# Substitutions in a nanobody against a Parcubacteria carbonic anhydrase

The target is a carbonic anhydrase from the Parcubacteria group, possibly a single domain of the protein.

Target sequence: MVLKQITSVGLRKEHYKAGALILYCVDRRGKEALEEFIRVKEFEHYDLIQIPGGAKALVAPMNDITGRRSIWNYIVRLVGRKMILSWISILIQLHHAGRIILTTHIDCGAFGGSSSFLLPELERGIHKSWLRKSKDFLAKKFPKIPIEAYFVDYDGFWQVF

Starting nanobody: QVQLQESGGGLVQAGGSLRLSCAASGTGFTVGDMGWYRQAPGKEREFVAAIARNGFAHYADSVKGRFTISRDNAKNTVYLQMNSLKPEDTAVYYCAVRVISRRTGRPYRYWGQGTQVTVSS

Folding the sequences together gives this model.
Amino acid sequence: MVLKQITSVGLRKEHYKAGALILYCVDRRGKEALEEFIRVKEFEHYDLIQIPGGAKALVAPMNDITGRRSIWNYIVRLVGRKMILSWISILIQLHHAGRIILTTHIDCGAFGGSSSFLLPELERGIHKSWLRKSKDFLAKKFPKIPIEAYFVDYDGFWQVF
Amino acid sequence: QVQLQESGGGLVQAGGSLRLSCAASGTGFTVGDMGWYRQAPGKEREFVAAIARNGFAHYADSVKGRFTISRDNAKNTVYLQMNSLKPEDTAVYYCAVRVISRRTGRPYRYWGQGTQVTVSS
């Protein structure tokens, strides 16, 4: 055998049903917060989609076209949204997701970072608005699946819908 | 590409009033939250008041009940009515605006050039 084994904890052989499908940001500062959330919610299994901006990526403006560079950005966002929806649909079909969990987090680059807001209350308000848009959008696409929305800050997960 | 035009500063006696204005102009952006900060000599810039697009206002504790923030969304203009002014309110007042680029969707915070408010005793 020519391969070198680097680790010893391997893939489980059992297939599973996901208690939740979670949309989460790629920001690594949220790793431990997510781990605690999973323990508190007691999901035996879950699926995770990590993408810049978390749930905002589903509903980022597609119609803000002002020039050729703007039309290219619009096309990229449209393709990205369709790709994420395809992944959600596939995972629901294959792993029978019991719910969809939408998240965004404080000081997220996709929202301009905390320094771009005049006040923390305004930052929280903008995140709540985007989470509602994301929830409403997905509820139309997947009307039979419960959808929960959370804002993640330095103190943990806060359920906003 | 965002231009902020501040006005309304000046010299006033303690107990008096002033009204500050700040108009955001230019193209290619949507105006979000608007507000005011101030900086006295030798001190750090501090928050005064902010108002969301829906009209919900936020105030620093030191100015609650004396200052009123308002906005005109059609003109992209924010106003700060300052009543019962105290010498401690003496500072350069800076307009602050959060905008979202229509081209990129990226948000930015912009500062005005500042307007001097001086409250004599």

Numbering runs sequentially along each chain, without an antibody scheme. No binder here has been made or assayed, and all structures and outcomes are computed.

The site centres on target residues 109–122, short helical stretches and loops that present Phe111, Phe117, Leu118, Leu119 and Leu122. The nanobody initially meets the leucines with CDR1, CDR2 and its framework, while CDR3 lies along target Phe111 to Leu118 and reaches toward Asp64. Each variant is built on and compared with the template, the best design so far.

## Pro107→Ala

Pro107→Ala, in CDR3, is predicted to be advantageous and is carried forward. The proline rests against target Phe111 and Gly112, whereas alanine only grazes them and Ser116. Lighter contact does not explain a gain, but removing the ring frees a backbone NH and may let the loop settle better.

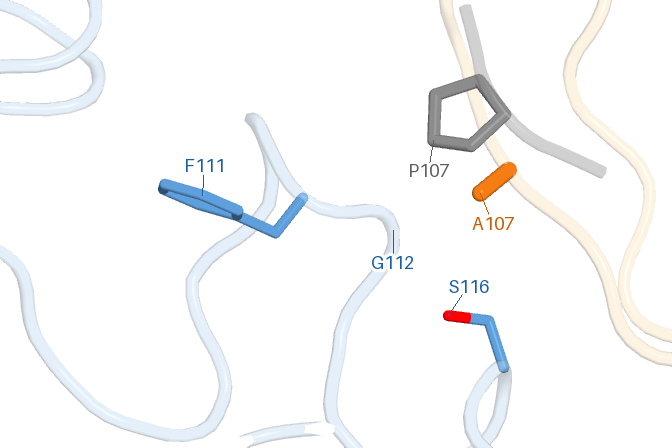
Pro107→Ala beside target Phe111, Gly112 and Ser116, with the old side chain gray, the new one orange and the target blue. The close-ups each come from a single predicted structure, whose polar contacts are dashed; the description keeps to bonds found in a majority of the models.

## Ala52→Pro, Arg98→Thr, Arg102→Lys and Arg106→Lys

These four substitutions have a positive predicted effect and enter the template. The nanobody repositions, with Pro52 firmer against target Leu122. Arg98 hydrogen-bonds to target Ser116 and the Phe111 backbone; the shorter threonine bonds to the Ser116 backbone and still touches Phe117. Lys106 gains contact with target Ala110 and Phe111, while Lys102 stays peripheral. Threonine may let CDR3 sit closer, but no substitution can be credited alone.

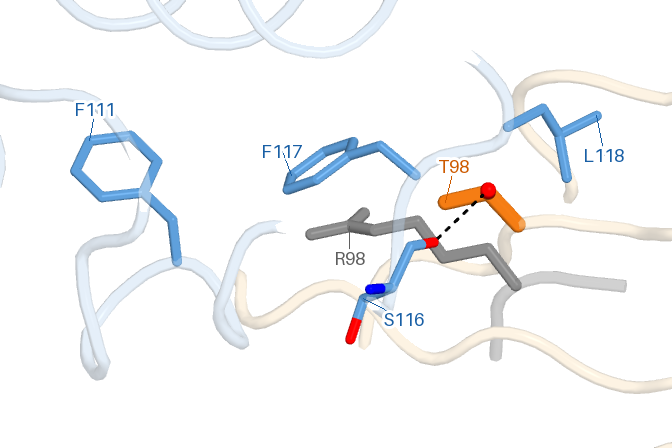
Arg98→Thr with target Phe111, Ser116, Phe117 and Leu118.

## His58→Tyr, Ile100→Arg, Lys102→Leu and Arg103→Glu

This variant is predicted to bind far more weakly and is dropped. Tyr58 keeps histidine's contacts with target Leu119 and Leu122, but Arg100 and Leu102 contribute little. Glu103 escapes a like-charge encounter with target Arg77, yet loses the backbone bond to it and the contact with Ile65. As the binder moves, the backbone of its Thr104 and Gly105 releases target Lys56. This loosening of CDR3 may explain the loss.

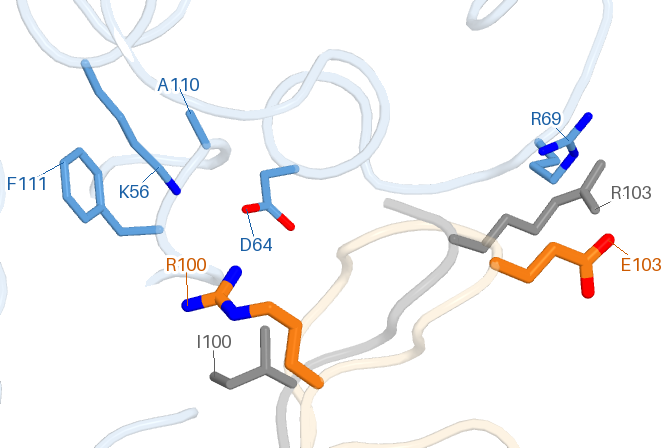
Arg103→Glu and Ile100→Arg near target Lys56, Asp64, Arg69 and Phe111, with the old binder overlaid on the new pose.

## Ser101→Asp and Lys106→Arg

With this pair the nanobody is more likely to bind, by the model, and both substitutions are kept. Position 101 makes no lasting target contact before or after. The restored Arg106 trades lysine's contacts for target Gly67 and Gly112 and hydrogen-bonds to the Gly109 backbone; glycines leave room for its flat guanidinium group. The binder also resettles: its Asp33 gains a bond to the target Leu119 backbone, while framework Tyr37 and Phe47 lose their contacts with target Leu118 and Leu119. Either substitution could drive the gain.

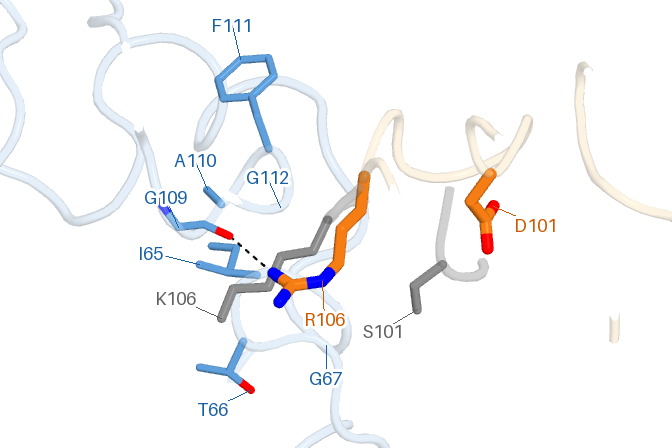
Lys106→Arg and Ser101→Asp with target Gly67, Gly109, Ala110, Phe111 and Gly112.

## Ala50→Leu and Arg103→Lys

The predicted effect of this pair is strongly negative, so the template stands. Ala50 touches target Leu119, but the larger leucine makes no lasting contact, perhaps because it cannot fit the same arrangement. Lys103 no longer sits near the like-charged target Arg69, which would normally help, but the binder moves and its Arg106 leaves target Gly67.

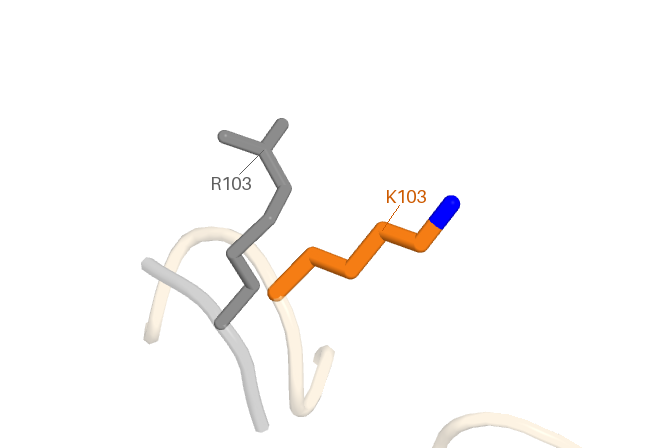
Arg103→Lys, with the old binder overlaid on the new pose and no target residue near enough to draw.

## Gly105→Tyr

Gly105→Tyr is predicted to be very damaging and is discarded. Glycine lightly brushes target Lys56, Phe111, Ile126 and Trp130. Tyrosine leans on Trp130, an appealing aromatic pairing, but the binder's Arg106 loses target Gly67. The loop probably depends on glycine's small size or backbone freedom.

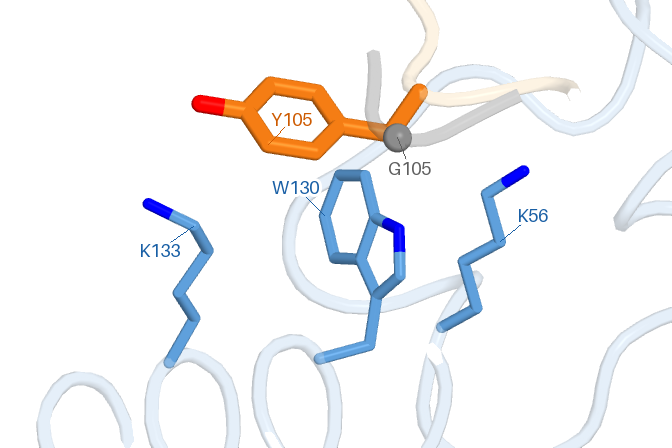
Gly105→Tyr with target Lys56, Trp130 and Lys133.

## Asp33→Gln and Ala107→Gln

The double glutamine variant is much less likely to bind, by the model, and is set aside. Gln33 bonds to the backbone of target Leu118 instead of Leu119 and loses contact with the latter. Gln107 still touches target Phe117 but lacks the bonds that the Ala107 backbone makes to Phe111 and Ser116 in the template. Both positions may need short side chains, and renewed framework contacts do not compensate.

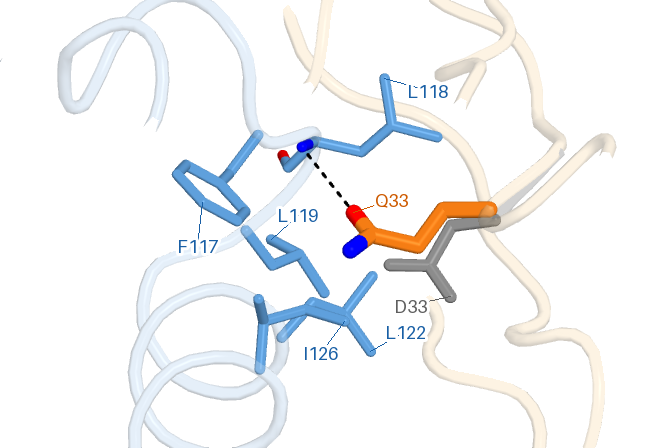
Asp33→Gln with target Phe117, Leu118, Leu119 and Leu122, with the old binder overlaid on the new pose.

## Asp33→Arg, Ala50→Met, Pro52→Phe and Thr104→Asp

This combination is predicted to be severely damaging and is not kept. The model cannot place it reliably, so its contacts are unknown. Asp33, Ala50 and Pro52 all meet target Leu119 in the template, and enlarging them together plausibly crowds it. Asp104 could also put a negative charge beside target Asp64, which Thr104 touches.

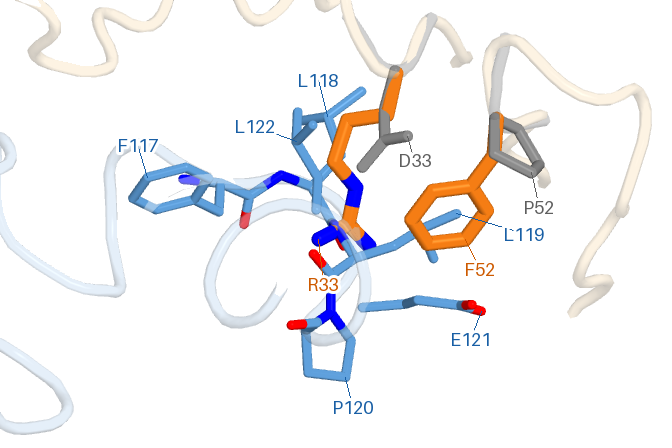
Asp33→Arg and Pro52→Phe, overlaid on the template's pose, near target Leu118, Leu119 and Leu122.

## Arg103→Tyr and Gly105→Ile

Weaker binding is predicted for this pair, and the template is unchanged. Tyr103 replaces the like-charge encounter with a close fit against target Arg69, and its backbone bonds to Arg77. Ile105 meets target Lys56 and Trp130 more fully than glycine and bonds to Lys56 through its backbone. Yet the binder's Arg106 again loses target Gly67, suggesting that bulk at 105 disturbs its neighbour.

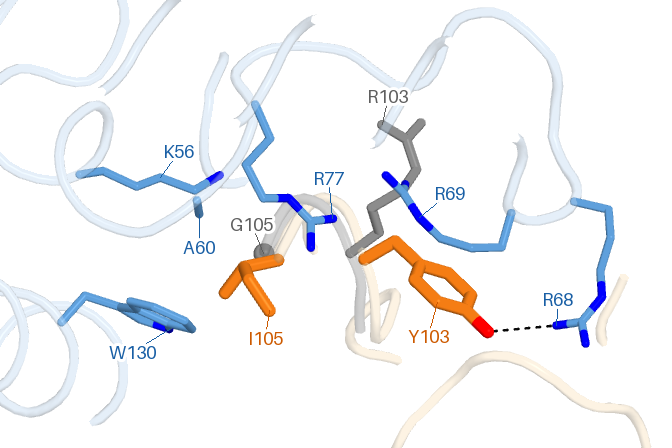
Gly105→Ile and Arg103→Tyr with target Lys56, Arg69, Arg77 and Trp130, with the old binder overlaid on the new pose.

## Ala50→Ser, Thr104→Tyr, Arg106→Gly and Ala107→Trp

Together these have a large negative predicted effect and are rejected. No trustworthy binding mode emerges. Glycine removes the arginine that reaches the target Gly109 backbone, and large rings replace Thr104 and Ala107, whose backbones lie close against the target. Serine also adds polarity beside target Leu119. Any of these could contribute.

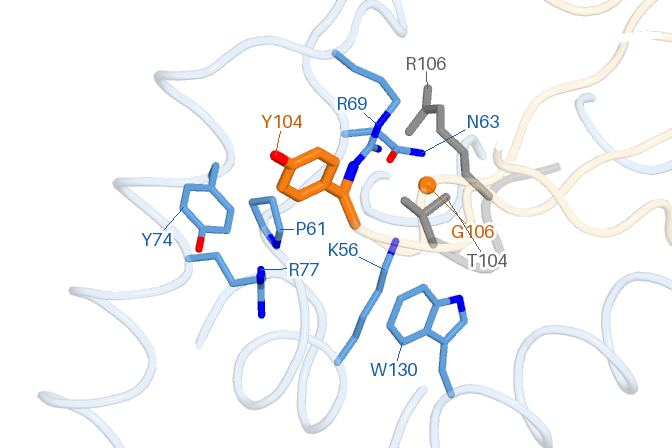
Arg106→Gly and Thr104→Tyr with target Lys56, Pro61, Arg69 and Trp130.

## Asp33→Phe

Asp33→Phe alone makes binding far less likely, by the model, and is dropped. Aspartate nestles among target Leu118, Leu119 and Leu122, which might seem to invite a hydrophobic ring, yet the variant cannot be placed with confidence. Phenylalanine is bulkier and cannot reproduce the hydrogen bond to the Leu119 backbone, so a short polar group probably matters more here than hydrophobic surface.

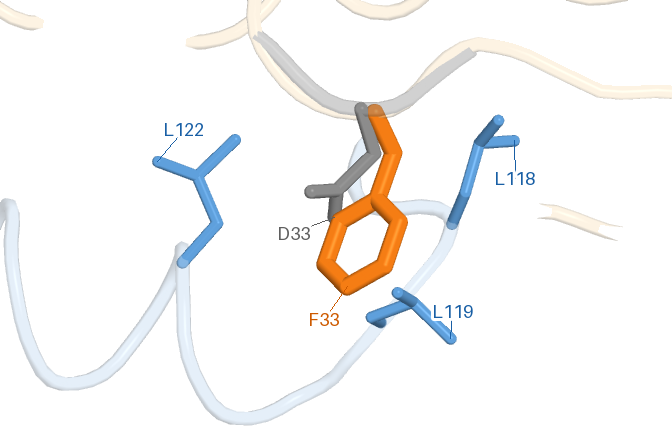
Asp33→Phe, overlaid on the template's pose, among target Leu118, Leu119 and Leu122.

## Thr98→Gln, Thr104→Lys, Gly105→Phe and Tyr108→Asn

Much weaker binding is predicted for this variant, which is not adopted. Thr98 bonds to the backbones of target Ser116 and Leu118; the longer glutamine bonds to Ser116 but lets go of Leu118 and Leu122. Lys104 loses threonine's hold on target Lys56, Pro61 and Asp64, Phe105 turns toward target Met62 and Asn63, and position 108 remains marginal. The binder moves and its Asp33 releases target Leu119, so the damage appears widely spread.

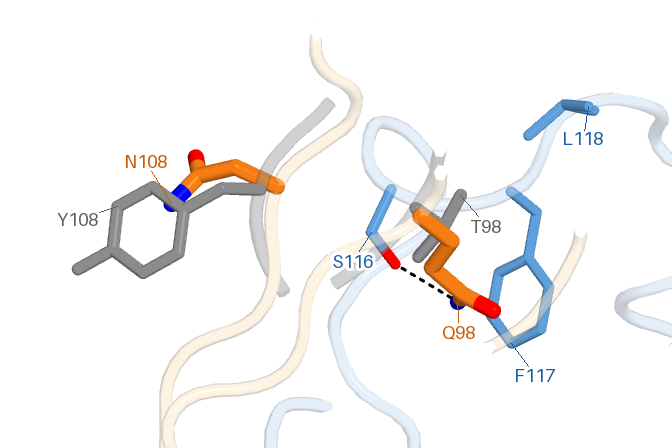
Thr98→Gln and Tyr108→Asn with target Ser116, Phe117 and Leu118, with the old binder overlaid on the new pose.

## Asp33→Glu, Ala50→Val, Arg103→Val and Arg106→Pro

This set is predicted to be highly damaging and is left behind. Its placement is too uncertain to read contacts from. Glutamate keeps aspartate's charge but may be too long for the bond to target Leu119, and Val50 adds bulk nearby. Val103 removes a charge near target Arg69, while proline stiffens CDR3 and gives up arginine's bond to target Gly109. Their effects cannot be separated.

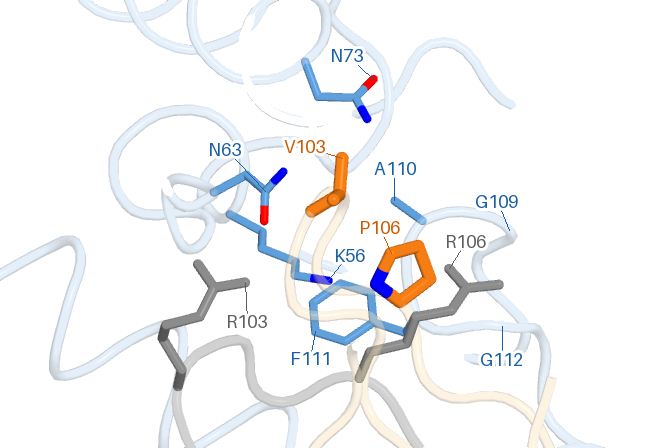
Arg106→Pro and Arg103→Val with target Lys56, Gly109, Phe111 and Gly112.

## Arg109→Ser

Arg109→Ser has a strongly negative predicted effect, so arginine stays. It hydrogen-bonds to the backbones of target Ser115 and Phe117 and lies along Ser116 and Leu118. Serine keeps only the Ser115 bond and Ser116 contact, and the binder's Arg106 slips from target Gly67. Arginine's reach and multiple donors seem necessary to span this stretch.

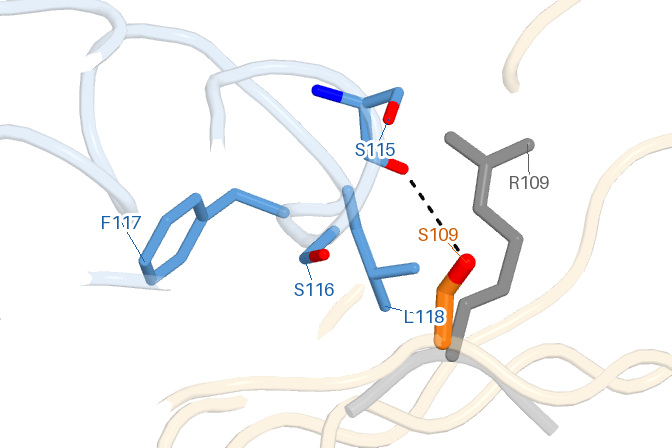
Arg109→Ser with target Ser115, Ser116, Phe117 and Leu118.

## Gly35→Gln, Ala96→Pro, Thr98→Lys and Arg106→His

This variant is far less likely to bind, by the model, and is discarded. No dependable complex is obtained. Gly35, Ala96 and Thr98 all border target Leu118, so larger replacements may crowd it, and histidine probably lacks arginine's reach to target Gly109.

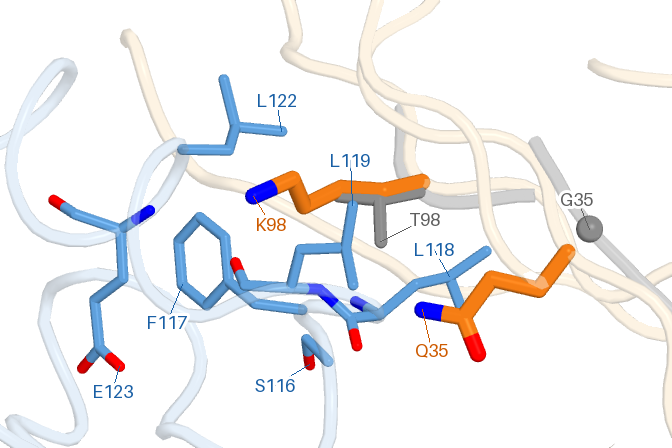
Thr98→Lys and Gly35→Gln, overlaid on the template's pose, near target Ser116, Phe117, Leu118 and Leu122.

## The best design

The best design carries Ala52→Pro, Arg98→Thr, Ser101→Asp, Arg102→Lys and Pro107→Ala, with position 106 back to arginine. It is predicted to bind much more tightly than the starting nanobody, with a confidently modelled interface.

Final sequence: QVQLQESGGGLVQAGGSLRLSCAASGTGFTVGDMGWYRQAPGKEREFVAAIPRNGFAHYADSVKGRFTISRDNAKNTVYLQMNSLKPEDTAVYYCAVTVIDKRTGRAYRYWGQGTQVTVSS

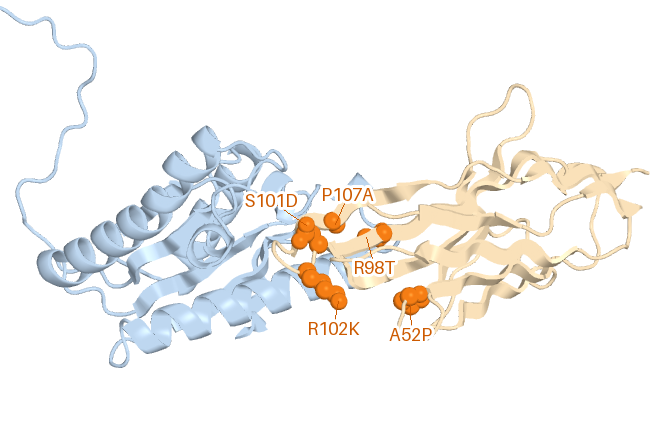
The final complex, with the target pale blue, the binder pale orange and side chains that differ from the start as orange spheres.

## What this target wants

The predictions favor a binder that fits closely around target Leu118 and Leu119 while hydrogen-bonding to the exposed backbone from Gly109 to Leu119. Single substitutions give the clearest evidence: the binder benefits from short, polar Asp33, flexible Gly105, small Ala107 and long, donor-rich Arg109. Combined substitutions also point to compact Thr98 beside target Ser116 and Leu118, Thr104 by target Lys56, Arg106 reaching target Gly109, and small residues at 50 and 52 against target Leu119.

The predictions argue against adding bulk around the leucines, filling position 105 to reach target Trp130, or shortening Arg109. A new hydrophobic contact tends not to pay when it comes with the loss of existing backbone bonds or the displacement of Arg106.